Client: The target is a MerR family transcriptional regulator from Gammaproteobacteria. Its binding site combines residues from helices and neighboring loops.

The target sequence is: MKIKQHERVTGILLDEESELSLSELCRACGVPAERIIALVEEGVIEPRHRQPQWRFSGICVRRVRRAYTLERDLGINLAGAALAIELLEEIERLQAHLARVEQRRKR

The starting design, a 79-residue minibinder, is: GIPFFLAPEFGLVMFEIKDKDGNEYLVAYDLETKIARIYNDDTGELAREFTFDFDLKSDADIPELVDRLAEAALEELAQ

Predicted complex (target, then binder):
């Protein structure tokens, strides 16, 4: 029997370059596999590869945590959380764009 | 022992196992209902679900729970 390395005492770098298995994603987010599966079905997250082996970018952790927080704190269903996440990310993109325009000394 | 992690808001103990063919699984055990669920780590498919009775008196017993549940889970997968 083989088990992945212990993760209770080690940090995992969670960026675009990291690749997480289903179990690693569950551990990083503190959620059951059922929740990850539902998020994939709703399109909130996607595995990086289309091959039969699910591998997730470490940035998926943020989306999973946001979905959980939205469901818990607002009492909305997963479809509502998915929409909210898309809207929040669009706001972030627009804010980043505005910051770049301001750097071009438009004032 | 086998490394495990908790999802405390869900009442779960979780850990990974690998069968003799190299397939990786995530086992999630519900401490309240005593139901163990085994997910294929590559596809997310629920491979097995069964009841596993263990008298957990304190968190100090979790490593023994995990060791014994890992054996039971491998037996379930072999069927």
């Amino acid at each position: 029997m083989k088990i992945k390395q212990h993760e209770r005492v080690t940090g995992i770098l969670l960026d675009e370059e990291s690749e997480l298995s289903l179990s690693e994603l569950c551990r990083a987010c503190g959620v059951p596999a059922e929740r990850i599966i539902a998020l994939v079905e709703e399109g909130v997250i996607e595995p990086r590869h289309r091959q039969p082996q699910w591998r997730f970018s470490g940035i998926c952790v943020r989306r999973v945590r946001r979905a959980y927080t939205l469901e818990r704190d607002l009492g909305i269903n997963l479809a509502g959380a998915a929409l909210a996440i898309e809207l929040l990310e669009e706001i972030e993109r627009l804010q980043a764009h505005l910051a770049r325009v301001e750097q071009r000394r438009k004032r | 022992g086998i490394p495990f992690f908790l999802a405390p808001e869900f009442g779960l103990v979780m850990f990974e196992i690998k069968d003799k063919d190299g397939n990786e699984y995530l086992v999630a055990y519900d401490l309240e209902t005593k139901i163990a669920r085994i997910y294929n780590d590559d596809t997310g498919e629920l491979a097995r679900e069964f009841t596993f009775d263990f008298d957990l008196k304190s968190d100090a017993d979790i490593p023994e729970l995990v060791d014994r549940l890992a054996e039971a889970a491998l037996e379930e997968l072999a069927q």

Consultant: The site includes the target's Ser21 to Ile37 region, the loop from Pro52 to Arg55, and the helical residues Tyr68 and Arg72. Every structure and every effect on binding here comes from calculation, not from measurement. Each step makes one replacement in the binder and is compared with the parent sequence, meaning the best design up to that point.

Client: What does Pro3Tyr do?

Consultant: It underperforms the starting design in silico. The proline sits in a binder loop and only grazes the target's Gln5. With tyrosine, the binder cannot be placed reliably. Proline restricts the backbone, so its value may lie in shaping the loop.

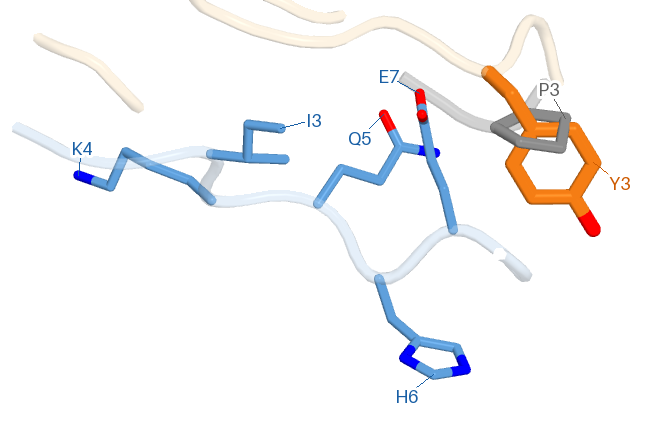
Pro3Tyr is shown near target residues Ile3 to Glu7, with the old side chain gray, the new one orange and the target's residues blue. Throughout, dashed lines are the polar contacts of just the one model drawn; some don't hold up in repeat predictions, and the text doesn't count them.

Client: How about Phe5Leu, in the first strand?

Consultant: That comes out behind in the prediction. Phenylalanine rests against the target's Cys26 and Arg27, while the leucine variant has no dependable pose. Leucine is also hydrophobic, but may cover this helix less well than a broad, flat ring.

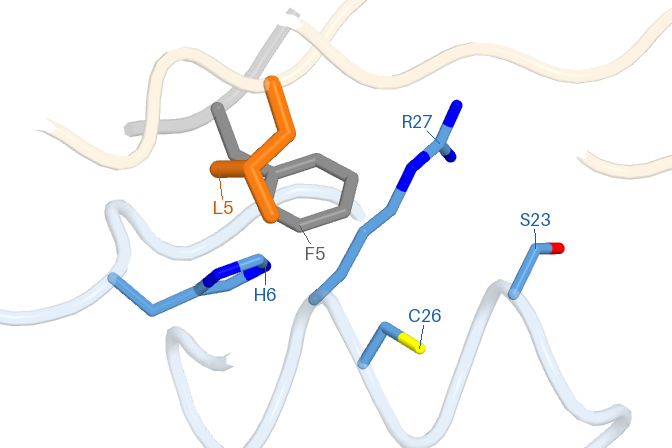
Phe5Leu appears with the target's His6, Ser23, Cys26 and Arg27.

Client: And reversing a charge with Lys18Glu?

Consultant: The prediction is essentially unchanged. Neither side chain at this second-strand position keeps a contact with the target, which probably explains the indifference. Lysine stays.

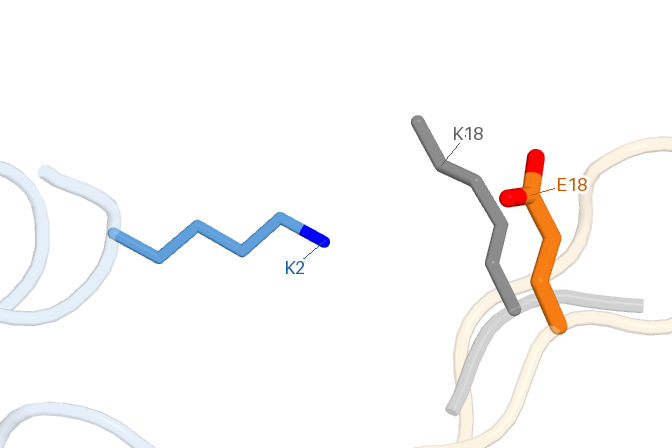
Lys18Glu is drawn with the target's Lys2.

Client: What happens with Asp41Gly?

Consultant: It is predicted to bind more weakly. This loop aspartate hydrogen-bonds to the target's Ser21 and Ser23, including the backbone of Ser23. Glycine gives no trustworthy pose, plausibly because it has no side chain to accept those bonds.

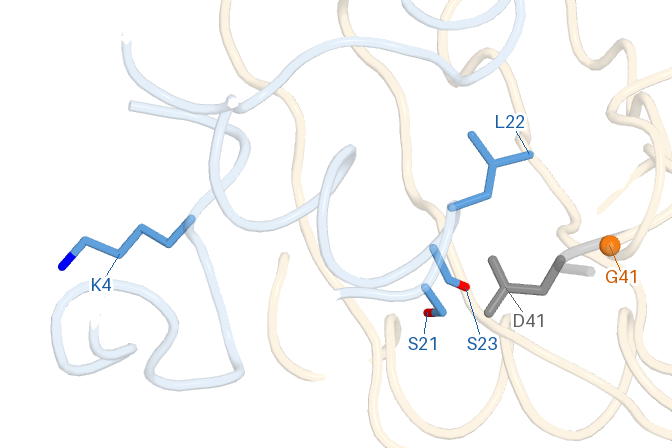
Asp41Gly is shown with the target's Lys4, Ser21, Leu22 and Ser23.

Client: And Thr43Met, in the same loop?

Consultant: The calculation disfavors it. Threonine only brushes the target's Trp54, and the methionine variant's placement is uncertain. So faint a contact does not explain the result, though the loop may prefer a short, branched residue.

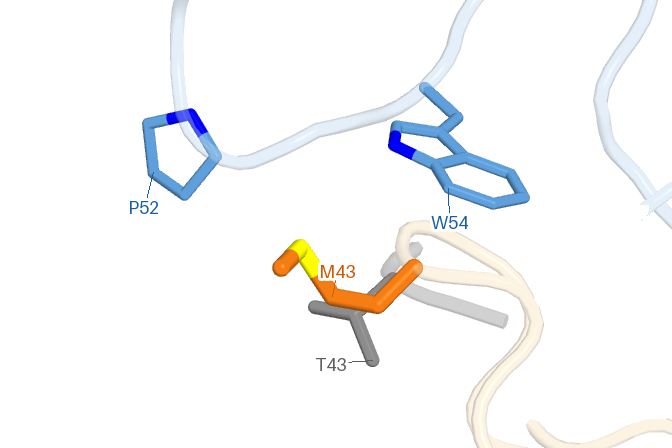
Thr43Met is shown near the target's Pro52 and Trp54, with the variant laid onto the earlier design's pose.

Client: How does Glu24Asn fare?

Consultant: It outperforms the starting design in silico and becomes the parent sequence. Neither residue at this third-strand position holds a target contact, but the binder's pose shifts. Removing a negative charge may help it settle differently, although no direct contact accounts for the gain.

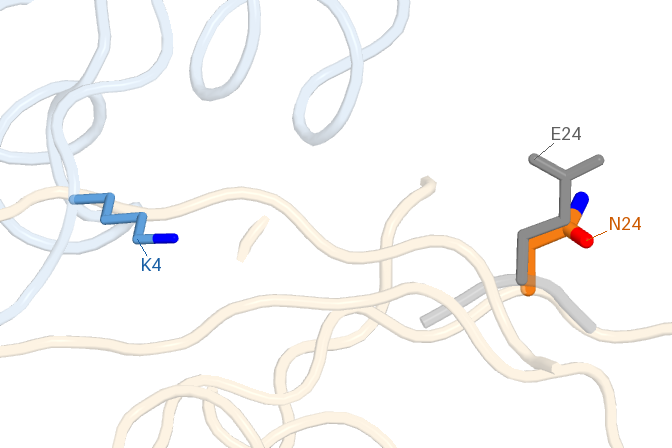
Glu24Asn appears with the target's Lys4.

Client: What comes of Glu9Met?

Consultant: It falls far behind the parent sequence in the prediction. From its loop, glutamate lies against the target's Tyr68, hydrogen-bonds to it and forms a salt bridge with Arg72. Methionine yields no reliable pose. It has similar reach, but its nonpolar end probably suits those polar partners poorly.

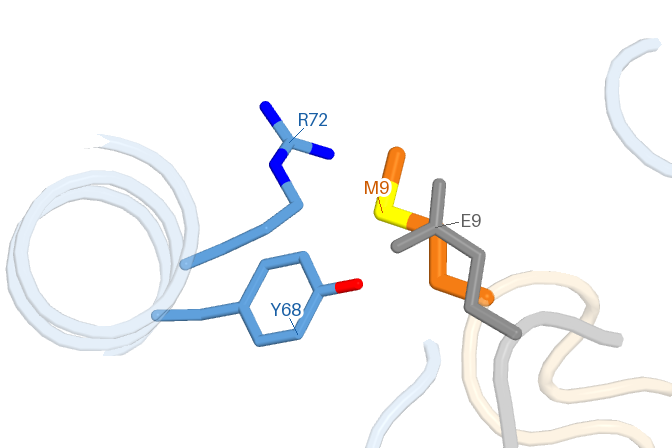
Glu9Met is drawn beside the target's Tyr68 and Arg72.

Client: What about Leu6Asp?

Consultant: Weaker binding is predicted. This first-strand leucine leans on the target's Ile3 and Lys4, and with aspartate the arrangement of the complex is unclear. A short, charged group is likely a poor match for isoleucine and the hydrocarbon part of lysine.

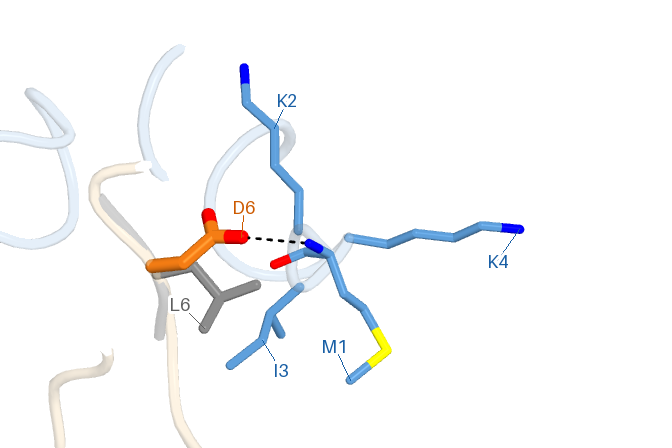
Leu6Asp is shown with target residues Met1 to Lys4.

Client: And Leu26Phe, in the third strand?

Consultant: That step is strongly disfavored by the calculation. Leucine fits against the target's Ser23 and Cys26, whereas phenylalanine leaves the binder without a convincing placement. My inference is that the space beside this helix is too tight for a rigid ring.

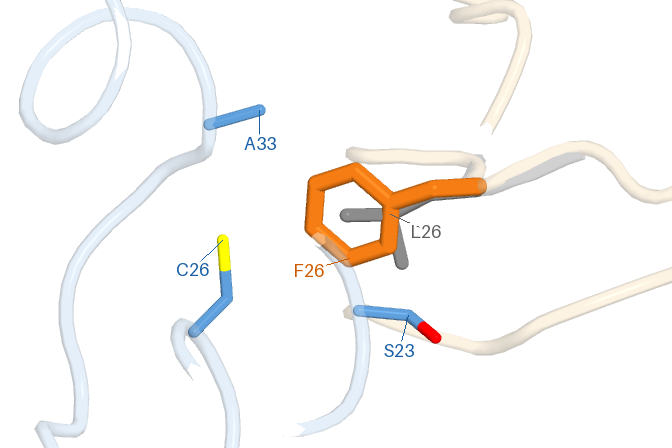
Leu26Phe, laid onto the earlier design's pose, appears with the target's Ser23, Cys26 and Ala33.

Client: Does Asp59Gly, in the binder's helix, change anything?

Consultant: It comes out about level in the prediction. Aspartate's hydrogen bond to the backbone of the target's Lys4 disappears, and glycine makes no lasting contact. Meanwhile, the binder's Tyr39 gains a hydrogen bond to the target's Glu34, which may compensate. The parent sequence keeps aspartate.

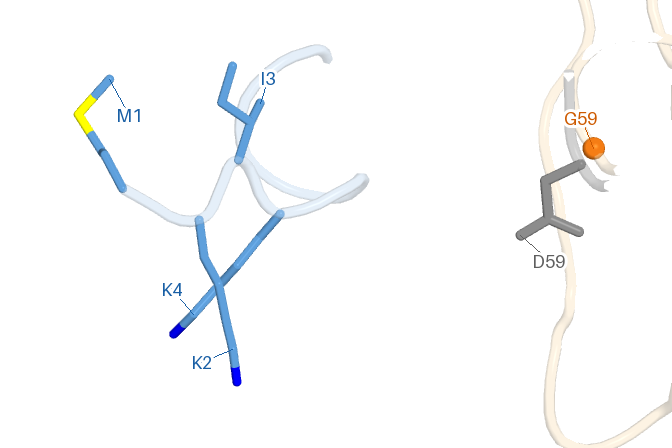
Asp59Gly is drawn with target residues Met1 to Lys4.

Client: What is the result for Glu45Lys?

Consultant: It is predicted to bind much more tightly, and joins Glu24Asn in the parent sequence. Neither residue at this loop position engages the target steadily, but the binder's nearby Asp42 gains a salt bridge to the target's Arg55. Reversing a charge in this acidic loop may ease repulsion within it and help position Asp42, so the benefit looks indirect.

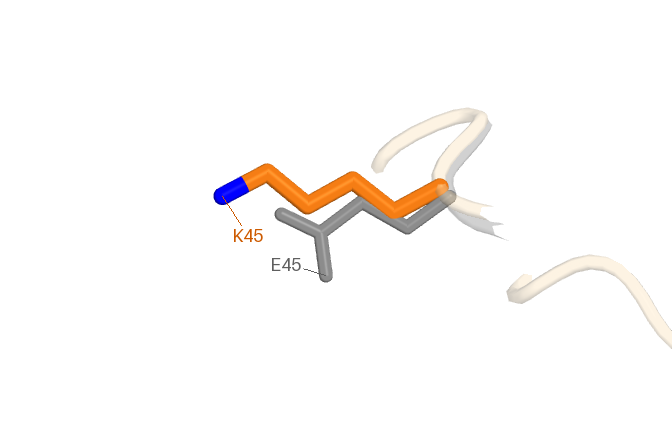
Glu45Lys is shown with no target residue close enough to draw.

Client: How does Phe10Arg compare?

Consultant: It underperforms the parent sequence in silico. The loop phenylalanine nestles against the target's Val31, Pro32 and Tyr68, of which arginine retains only Pro32. The binder's Phe4 picks up a contact with the target's His6, evidently too little to compensate. This largely nonpolar patch seems to prefer a ring to a flexible, charged chain.

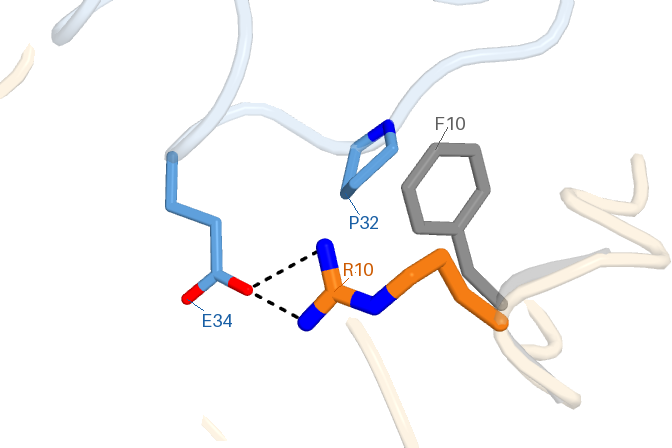
Phe10Arg appears with the target's Pro32 and Glu34, with the old binder laid onto the new pose.

Client: Back at position 41, what does Asp41Asn do?

Consultant: The variant comes out behind in the prediction. Asparagine still touches the target's Ser23 and bonds to its backbone, but loses the hydrogen bonds to the Ser21 and Ser23 side chains. The bridge from the binder's Asp42 to the target's Arg55 also goes. Since the shape hardly changes, the charged carboxylate appears to be the better partner for these hydroxyls.

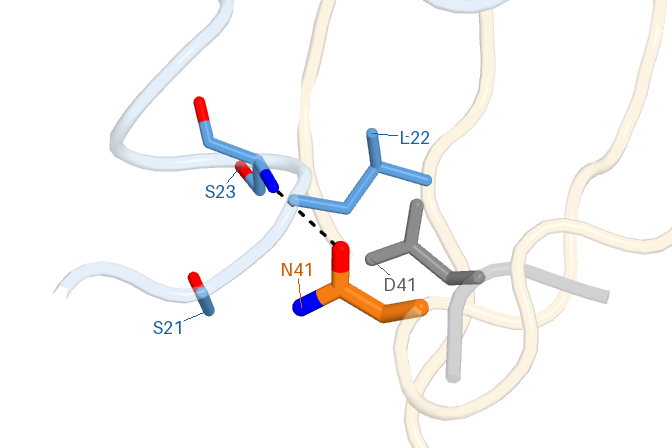
Asp41Asn is drawn with the target's Ser21, Leu22 and Ser23.

Client: And Leu12Thr, in the second strand?

Consultant: The calculation favors it, so it is carried into the parent sequence. Both leucine and threonine sit against the target's Pro32, which leaves the gain unexplained by contacts. Threonine is smaller and generally well suited to strands, and either property could contribute.

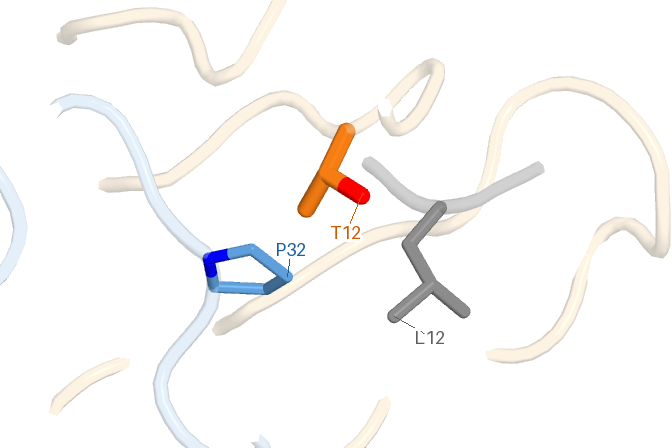
Leu12Thr is shown beside the target's Pro32.

Client: What happens with Glu9Gln?

Consultant: It roughly ties with the parent sequence in silico, and glutamate stays. Glutamine only skims the target's Tyr68, without the hydrogen bond or the salt bridge to Arg72, so those bonds seem dispensable here. Set beside Glu9Met, this suggests that polarity matters more than charge, although the two replacements are made in different parent sequences.

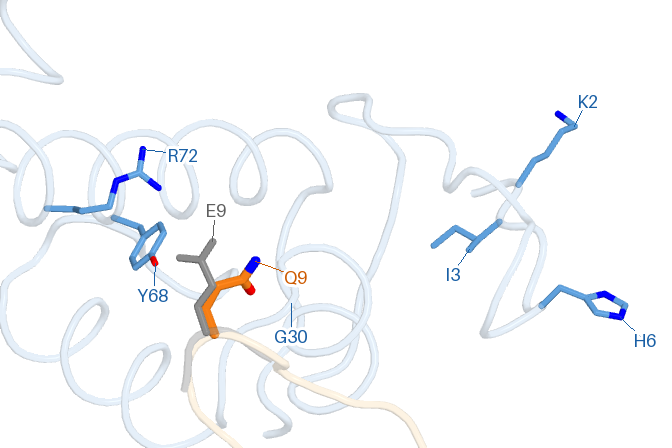
Glu9Gln appears with target residues including Gly30, Tyr68 and Arg72.

Client: How about Thr43Gln?

Consultant: It is disfavored by the calculation. Glutamine, like threonine, makes only glancing contact with the target's Trp54, but the binder's Asp42 loses its salt bridge to the target's Arg55. Methionine and glutamine are both longer and lack threonine's branch near the backbone, which supports the idea that threonine helps shape this loop.

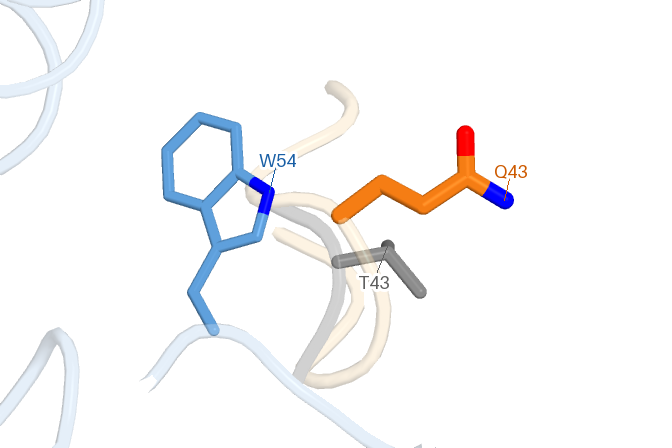
Thr43Gln is drawn next to the target's Trp54.

Client: What does Phe5Leu do in the current parent sequence?

Consultant: Once again, it is predicted to bind more weakly. Leucine keeps the contact with the target's Arg27 but loses Cys26, and the binder's Glu9 loses its bridge to the target's Arg72. Given the result for Glu9Gln, the reduced packing is the likelier cause.

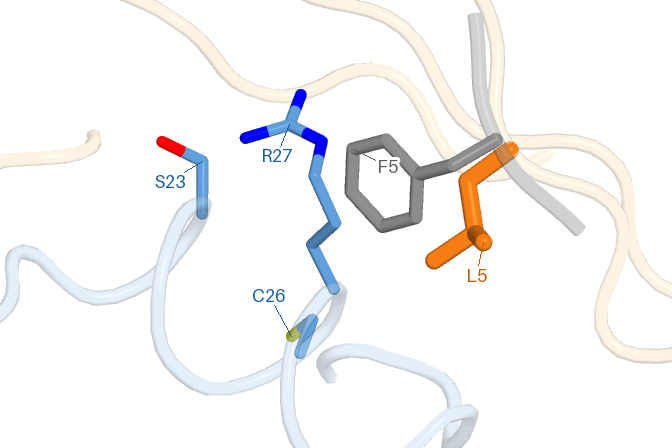
Phe5Leu is shown with the target's Ser23, Cys26 and Arg27.

Client: And Asp41Glu?

Consultant: The calculation finds little difference, so aspartate stays. Glutamate preserves the hydrogen bonds to the target's Ser21 and Ser23, backbone included, and both it and the binder's Phe5 gain packing against Ser23. Together with the glycine and asparagine results, this suggests that the carboxylate matters more than the exact length.

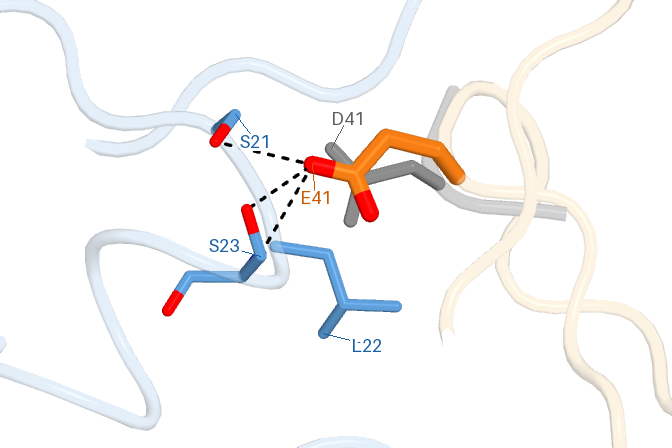
Asp41Glu appears with the target's Ser21, Leu22 and Ser23.

Client: Which design is best overall?

Consultant: The one carrying Leu12Thr, Glu24Asn and Glu45Lys. It comes out far ahead of the start in the prediction, and its interface is modelled with confidence.

Its sequence is: GIPFFLAPEFGTVMFEIKDKDGNNYLVAYDLETKIARIYNDDTGKLAREFTFDFDLKSDADIPELVDRLAEAALEELAQ

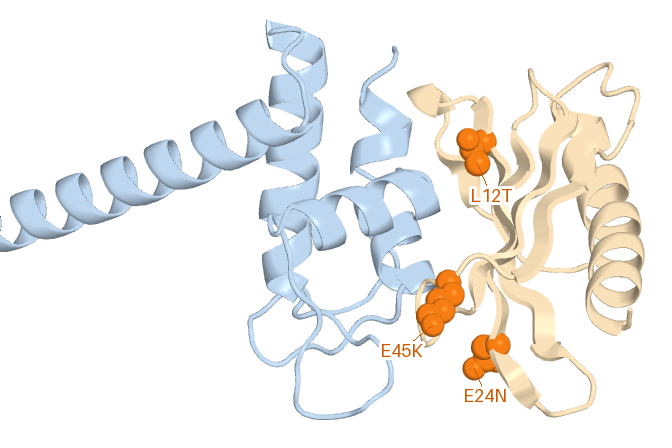
The whole final complex is shown with the target pale blue, the binder pale orange and the side chains that differ from the start as orange spheres.

Client: So what does this target want from a binder?

Consultant: The predictions favor well-fitted nonpolar packing: aromatic rings at binder position 5, against the target's Cys26 and Arg27, and at position 10, against its Val31, Pro32, Arg35 and Tyr68. Leucine suits position 26, which now meets the target's Leu22 and Ser23, and threonine suits position 12, against its Pro32. The binder's Ala7, Met14, Glu16 and Tyr39 also line the interface, but no step tests them.

Among polar contacts, the calculation favors a carboxylate at binder position 41 for the target's Ser21 and Ser23, and glutamate or glutamine at position 9, near its Tyr68. The binder's Asp42, itself never replaced, pairs backbone to backbone with the target's Trp54 and bridges to its Arg55. Residues with little or no contact count too, with Asn24, Thr43 and Lys45 preferred in the binder.

The predictions argue against trading away the rings at binder positions 5 and 10, putting a ring at 3 or 26, or placing aspartate at 6 or methionine at 9. They also disfavor removing the charge at 41 and lengthening the side chain at 43.